Biochemist: The target is a BIG2 domain-containing protein from an unclassified Pradovirus, possibly just one domain of it.

Target sequence: MLKSDFSNYTGLFGRGNYLVRELLALVEHAEKHPQTAAPLETLFNADVSRVQAAITAAKSRAESSGPGGGPLGNPATSLTLAPATASVAVGATTQLTATVVPADADGTTTYVSSDPGVATVSASGLVTGVAEGSATITATRGSKSDTSDITVTAE

Starting minibinder: DEDEGEGLSEEERLMKQLMFLKMMPRAVKSIERFLRKGKTMKAMKFSYLLADIARDQFGFSEFQVAMLMEMFRRMLQ

A model of the two together, with the target as the first chain:
């Protein structure tokens, strides 16, 4: 996916597109040689060791935290993400609304896109269309979650 | 030098930056499509939106945003 996704990219910009070339090199190094990706650190202010540790820590946190990960007290009993379906043009945005019961439930509502290359979502639920296609946005609060299906259209 | 920059942990910031890098080829195809159709203003506005998203949602530094804007500037010329 990564190399093939970038092949037309480098063809469009040619050999002189420094940032595209560095992005491809960073991804390739992180997948193939994580300990040797340090020379790319200055471009993105990233350390491959830190990226690897971050991925490992996120996996460990997900596996060991259990539902929600926060202290018990006032847990969410429901979460509804609206609208359940939406359409947005490339370069446009649409706002999703997460309704949590009780409204002051413990924790925070988080959002994840199934394909950020089609549609991204902010920490506040703002969706941006990136490319034609479909993506599912999942909102999560504690052990509760809901989804919104986003269709991104060309304009 | 706190770990609390913009509310992101270092691990979360790095993961988000990698996610943005993965989406870039599709975003570039969208910019190129706008340019082919003569929609230069849409291409430019979308490039600014991508730079804002990189900073605000994907944890890019001001230096990294400047590098993204340089790439977009070359595309738009």
């Amino acid at each position: 996916m990564l190399k093939s996704d970038f092949s037309n990219y480098t063809g469009l910009f040619g050999r002189g597109n420094y940032l595209v070339r560095e992005l491809l090199a960073l991804v390739e190094h992180a997948e193939k040689h994580p300990q040797t990706a340090a020379p790319l650190e200055t471009l993105f202010n990233a350390d491959v060791s830190r990226v690897q540790a971050a991925i490992t820590a996120a996996k460990s946190r997900a596996e060991s935290s259990g539902p929600g990960g926060g202290p018990l007290g006032n847990p969410a009993t429901s979460l509804t993400l609206a609208p359940a379906t939406a359409s947005v043009a490339v370069g446009a945005t649409t706002q999703l609304t997460a309704t949590v019961v009780p409204a002051d439930a413990d924790g925070t509502t988080t959002y994840v896109s199934s394909d950020p290359g089609v549609a991204t979502v902010s920490a506040s639920g703002l969706v941006t269309g990136v490319a034609e296609g479909s993506a599912t946005i999942t909102a999560t609060r504690g052990s509760k979650s809901d989804t919104s299906d986003i269709t991104v259209t060309a304009e | 030098d706190e770990d609390e920059g913009e509310g992101l942990s270092e691990e979360e910031r790095l993961m988000k930056q990698l996610m943005f890098l993965k989406m870039m080829p599709r975003a570039v195809k969208s910019i190129e499509r706008f340019l082919r159709k003569g929609k230069t203003m849409k291409a430019m506005k979308f490039s600014y939106l991508l730079a804002d998203i990189a900073r605000d949602q994907f944890g890019f530094s001001e230096f990294q945003v400047a590098m993204l804007m340089e790439m977009f500037r070359r595309m738009l010329q």

Structural biologist: All structures and outcomes here come from computed assessments of the interface, not from experiments.

Biochemist: The first design makes L49K and F63E in the binder. What do the old residues touch?

Structural biologist: L49, on helix 2, rests against target G91 and T128, while F63, on helix 3, has no steady contact. Predicted affinity rises sharply, making this the current lead. K49 keeps T128, reaches T93 and hydrogen-bonds to the G91 backbone; E63 stays unengaged. The pose shifts, and binder R33 gains a salt bridge to target E132. Lysine's long stem and polar tip plausibly suit these strands, though neither mutation is tested alone.

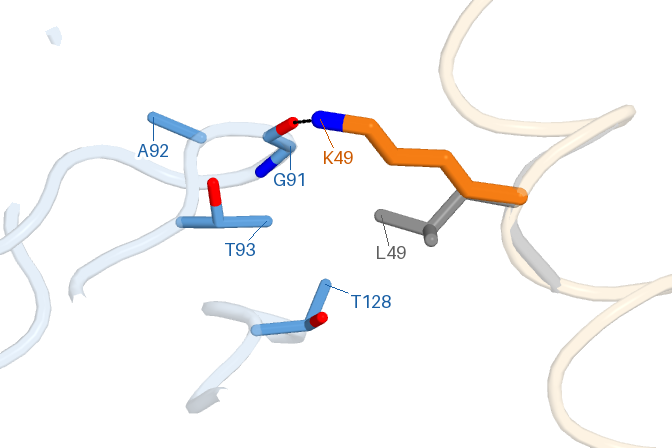
L49K beside target G91, A92, T93 and T128, with the old side chain gray, the new one orange and target residues blue. Only one of the repeated predictions is pictured each time, with dashes for its possible hydrogen bonds; the description keeps to bonds found in a majority of the models.

Biochemist: What about R26Q with L68F on that lead?

Structural biologist: R26, on helix 1, forms a salt bridge with target D115 and touches G117; L68 now has no steady partner. Predicted affinity falls steeply, and the binder cannot be placed reliably. Glutamine lacks arginine's charge and reach, which may matter, but the bulkier F68 could contribute.

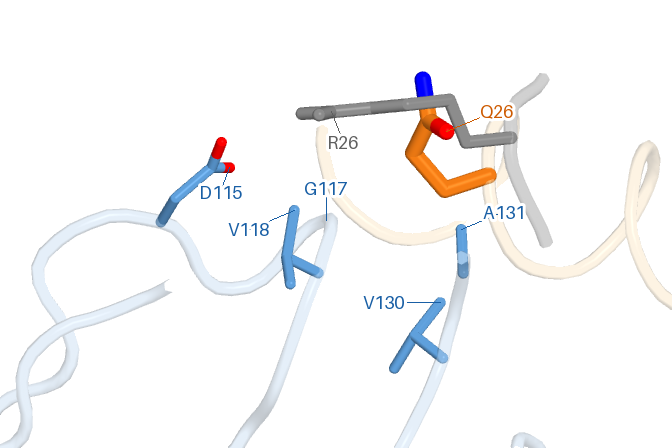
R26Q overlaid on the earlier pose, near target D115, G117, V130 and A131.

Biochemist: And L21A with Q57Y?

Structural biologist: L21, on helix 1, grazes target V20 and L23, and Q57, on helix 2, meets S122. There is a large fall in predicted affinity, with no trustworthy pose. Alanine may give up useful hydrophobic surface, or tyrosine may be too big beside the serine.

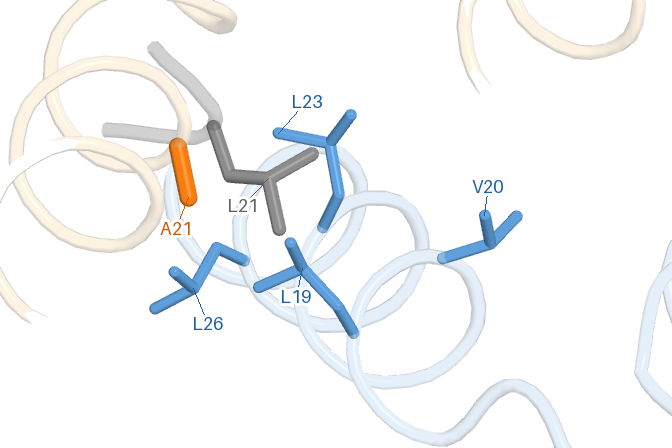
L21A near target L19, V20, L23 and L26.

Biochemist: Suppose both Q57 and L68 become glutamate, Q57E and L68E?

Structural biologist: Of these, only Q57 has a steady partner, target S122. Predicted affinity falls a long way, and the placement is uncertain. Glutamate nearly matches glutamine in shape, so I suspect the added charge, or the loss of a leucine that could support the binder's fold.

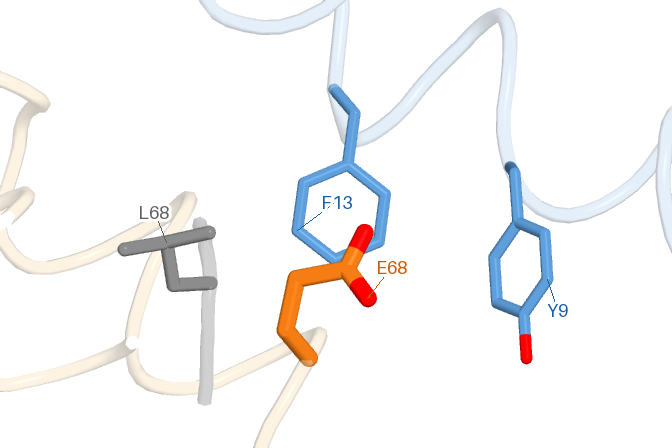
L68E overlaid on the earlier pose, near target Y9 and F13.

Biochemist: How do F34K and Q77K fare?

Structural biologist: F34, on helix 1, lies against V90 in a target loop; Q77, the binder's last residue, has no lasting contact. Predicted affinity falls markedly, leaving no dependable complex. A charged lysine is probably a poor substitute for a ring covering valine.

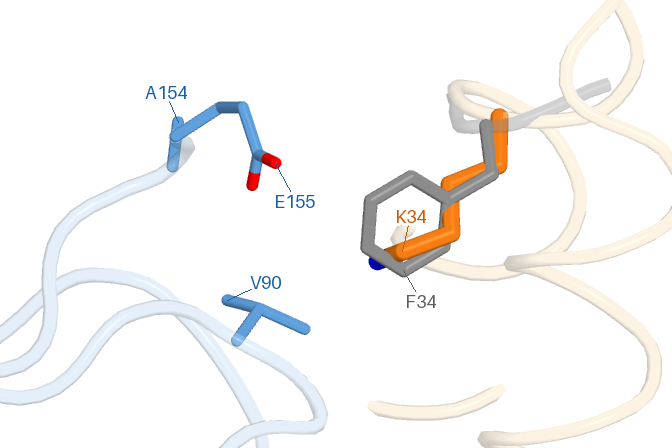
F34K overlaid on the earlier pose, near target V90, A154 and E155.

Biochemist: Then take F34M, which stays hydrophobic, together with R74E.

Structural biologist: Again the ring on target V90 is replaced, while R74, on helix 3, holds nothing on the target. The fall in predicted affinity is large, and the pose is unresolved. Flexible methionine may not replace a flat ring, although the charge reversal at 74 could also be responsible.

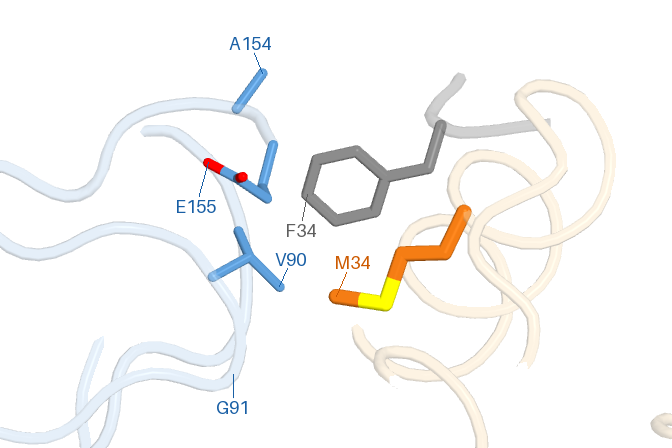
F34M near target V90, G91, A154 and E155.

Biochemist: What happens with E11K and R26V?

Structural biologist: E11, early in helix 1, has no steady contact, and R26 pairs with target D115. Predicted affinity falls heavily, without a convincing pose. Short, uncharged valine could not span that gap and favors helices less, so both replacements of R26 point the same way, though each has a companion mutation.

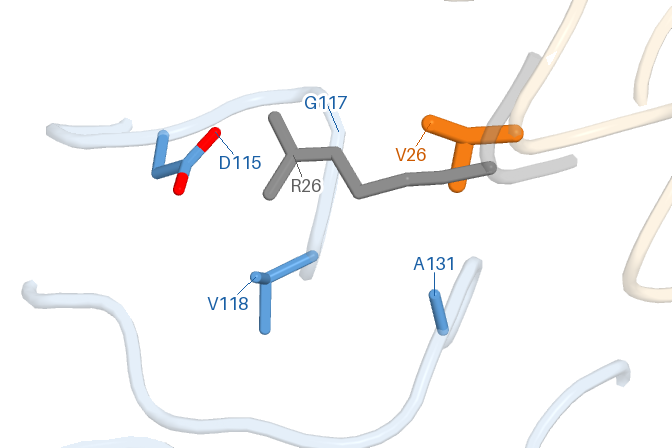
R26V overlaid on the earlier pose, near target D115, G117, V118 and A131.

Biochemist: Next is S30F with R74K.

Structural biologist: S30, on helix 1, hydrogen-bonds to the backbone of target V130; R74 is unengaged. Predicted affinity falls substantially, and no reliable arrangement emerges. Since R74K is conservative, the likelier cause is phenylalanine, which cannot make that bond and needs far more room.

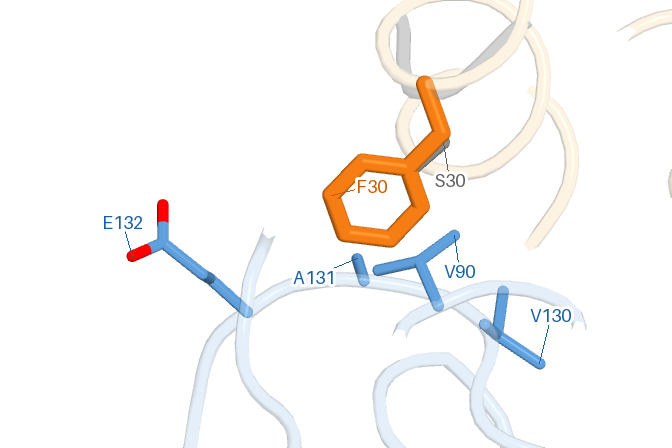
S30F overlaid on the earlier pose, near target V90, V130, A131 and E132.

Biochemist: And E12D with F58K?

Structural biologist: E12, on helix 1, just brushes target I55, while F58, on helix 2, sits against T120. This pair brings a steep fall in predicted affinity and an uncertain pose. Lysine may put charge where a ring fits better, and aspartate may weaken the helix.

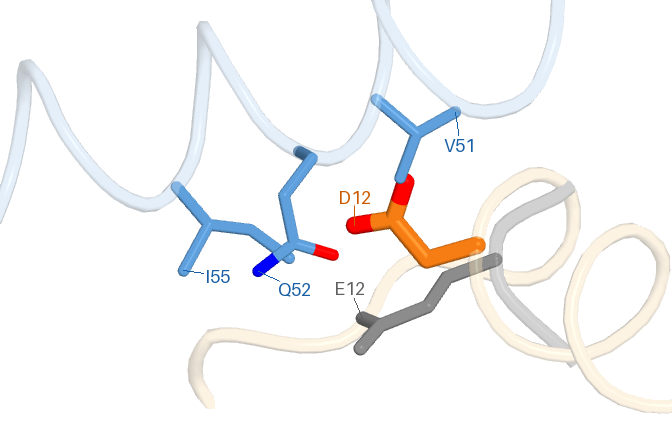
E12D overlaid on the earlier pose, near target V51, Q52 and I55.

Biochemist: What do L18F and R74H do?

Structural biologist: L18, on helix 1, contacts target F44, and R74 has no partner. Predicted affinity is essentially unchanged, so the current lead stays. F18 keeps F44 and adds L23, while H74 remains unengaged. The pose shifts and binder M19 loses target V48, so the gain and loss may cancel.

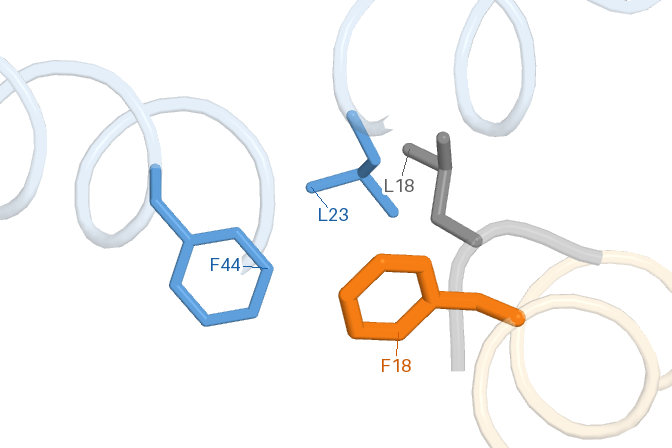
L18F with target L23 and F44.

Biochemist: How about L18W with S30M?

Structural biologist: These replace the leucine against target F44 and the serine bonded to the V130 backbone. Predicted affinity falls sharply, and the binder has no well-defined position. Tryptophan may exceed the space that accepts phenylalanine, but methionine, like F30 earlier, also trades a small hydroxyl-bearing side chain for bulk.

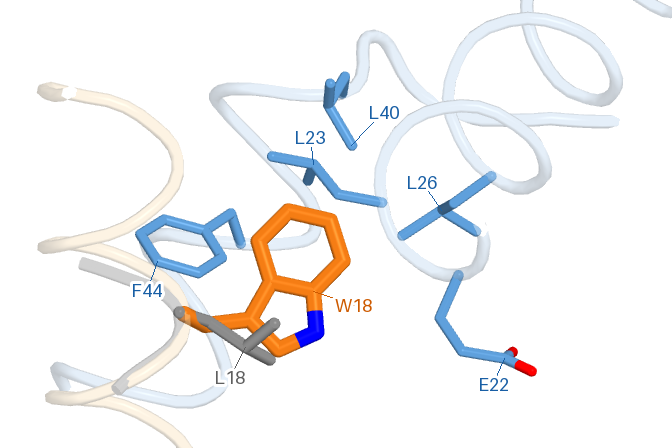
L18W overlaid on the earlier pose, near target E22, L23, L26, L40 and F44.

Biochemist: Now K42A and E63N?

Structural biologist: K42, on helix 2, forms a salt bridge with the target's last residue, E155; E63 has no steady contact. Predicted affinity falls considerably. Neither A42 nor N63 engages the target, and in the shifted pose binder K39 touches E155 instead. That contact apparently does not replace the salt bridge, though losing the charge at 63 may count too.

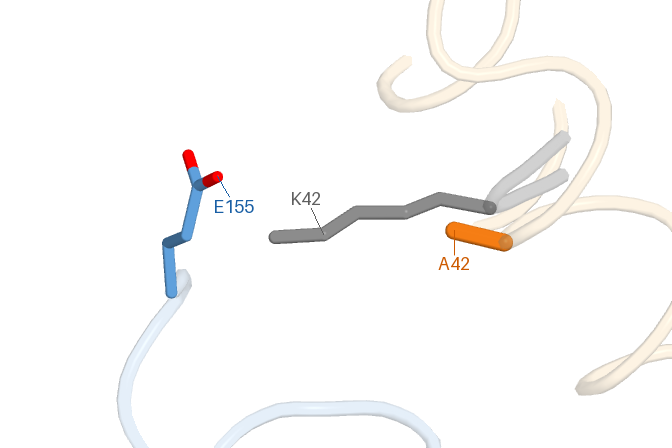
K42A with target E155.

Biochemist: What follows from E32D and F34L?

Structural biologist: E32, on helix 1, has no regular partner, and F34 covers target V90. A large fall in predicted affinity follows, with no credible pose. Leucine joins lysine and methionine in suggesting that position 34 prefers its ring, but aspartate could also destabilize the helix.

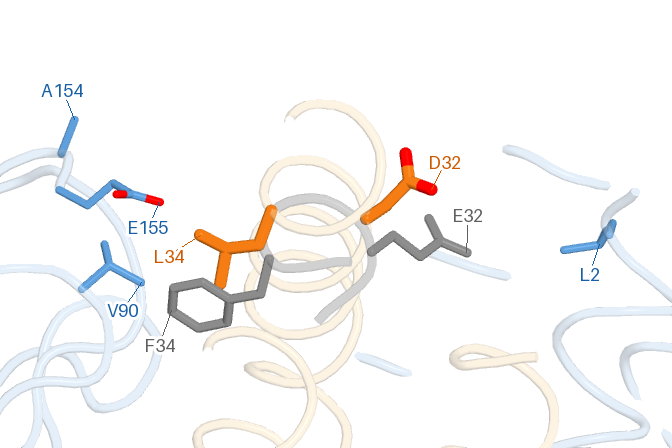
F34L and E32D near target L2, V90, A154 and E155.

Biochemist: And E32M with F58W?

Structural biologist: E32 is unengaged, and F58 rests on target T120. Predicted affinity falls far below the lead's, and the placement is doubtful. Tryptophan stays aromatic but is larger, so together with F58K this hints at a site fitted to phenylalanine. E32M's share is unknown.

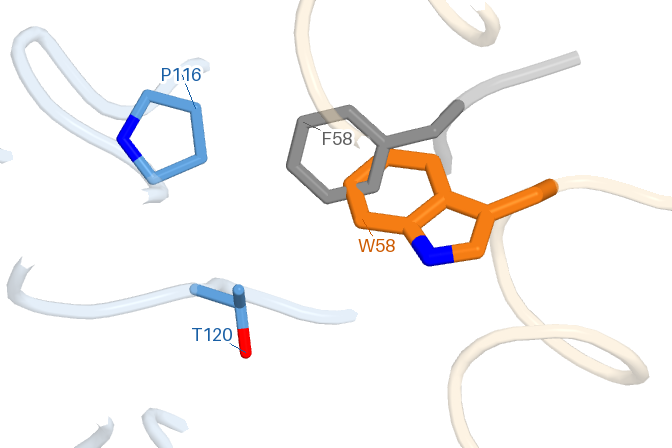
F58W near target P116 and T120.

Biochemist: What if K49L restores the starting leucine, alongside R74E?

Structural biologist: K49 bonds to the target's G91 backbone and lies along T93 and T128; R74 makes no steady contact. Predicted affinity falls strongly, with no pose to rely on. Leucine cannot make that side-chain hydrogen bond, which fits the first design's result. However, R74E appears in an earlier steep fall too, so lysine's role is not isolated.

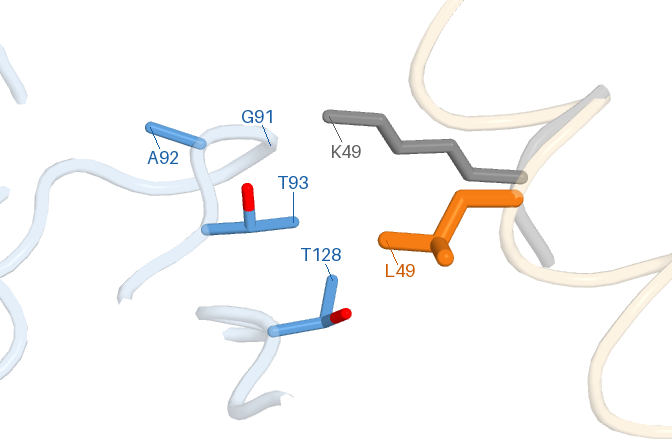
K49L overlaid on the earlier pose, near target G91, A92, T93 and T128.

Biochemist: How about M15L and F60L?

Structural biologist: M15, on helix 1, only skims target V51, and F60, in the loop after helix 2, has no steady contact. Predicted affinity rises clearly, and this becomes the current lead. L15 nestles against target Q52 and I55, and L60 against F13. As the pose shifts, binder E11, L14 and Q17 pick up target I55, L19 and F13 respectively, while R26 loses its D115 salt bridge. Closer packing against the target's helices probably outweighs that loss, though either leucine could be responsible.

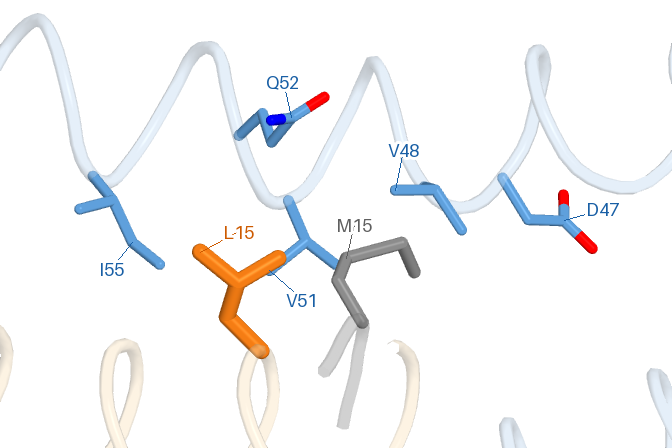
M15L near target D47, V48, V51, Q52 and I55.

Biochemist: And D1S with E32R on the new lead?

Structural biologist: Neither D1, at the binder's tip, nor E32 has a steady target contact. Predicted affinity holds about level, so the lead is kept. S1 stays free, while R32 forms a salt bridge with target D5. Binder M23 gains target T120, but M24 loses its backbone hydrogen bond to Y9. These changes may offset one another.

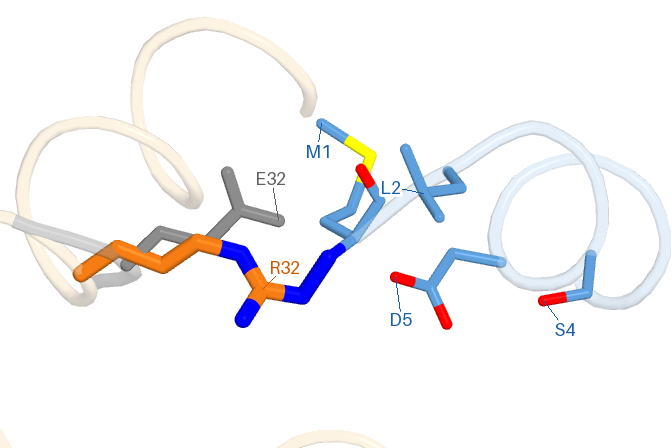
E32R near target M1, L2, S4 and D5.

Biochemist: Which design comes out best overall?

Structural biologist: The one carrying M15L, L49K, F60L and F63E. Its modelled interface is confident, and its predicted affinity is far above the start's.

Final sequence: DEDEGEGLSEEERLLKQLMFLKMMPRAVKSIERFLRKGKTMKAMKFSYKLADIARDQFGLSEEQVAMLMEMFRRMLQ

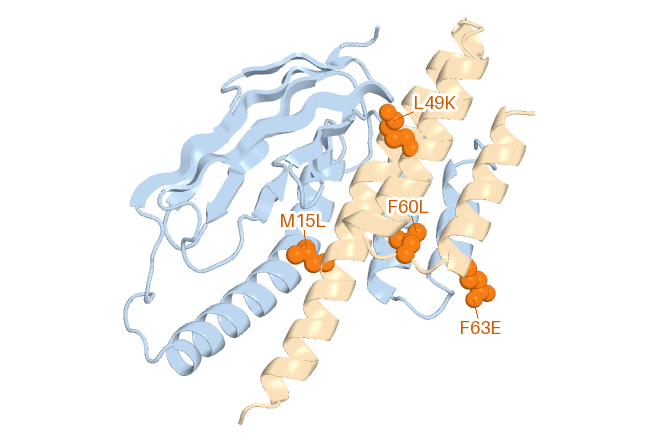
The final complex, with the target pale blue, the binder pale orange and side chains that differ from the start as orange spheres.

Biochemist: So what does this target want from a binder?

Structural biologist: The predictions favor covering two surfaces. The target's helices take mostly hydrophobic side chains: binder L15 against Q52 and I55, L18 against L23 and V48, and F20, L21 and L60 around F13. Leucine or phenylalanine seems to suit position 18.

The target's strands and loops take a mixture. Binder F34 and F46 cover V90, and F58 meets T120. Small, polar S30 bonds to the V130 backbone, and long K49 to that of G91. Positive R33 and K42 pair with target E132 and E155. Arginine also appears favored at binder position 26, where it ends up bonding to the E132 backbone, so its D115 salt bridge seems dispensable.

The predictions argue against bulk at 30, replacing the phenylalanines at 34 or 58, and removing positive charge at 26, 42 or 49. Changes at 21, 57 and 68, and glutamate at 74, also accompany large falls in predicted affinity. Because mutations always come in pairs here, each of these preferences remains an inference.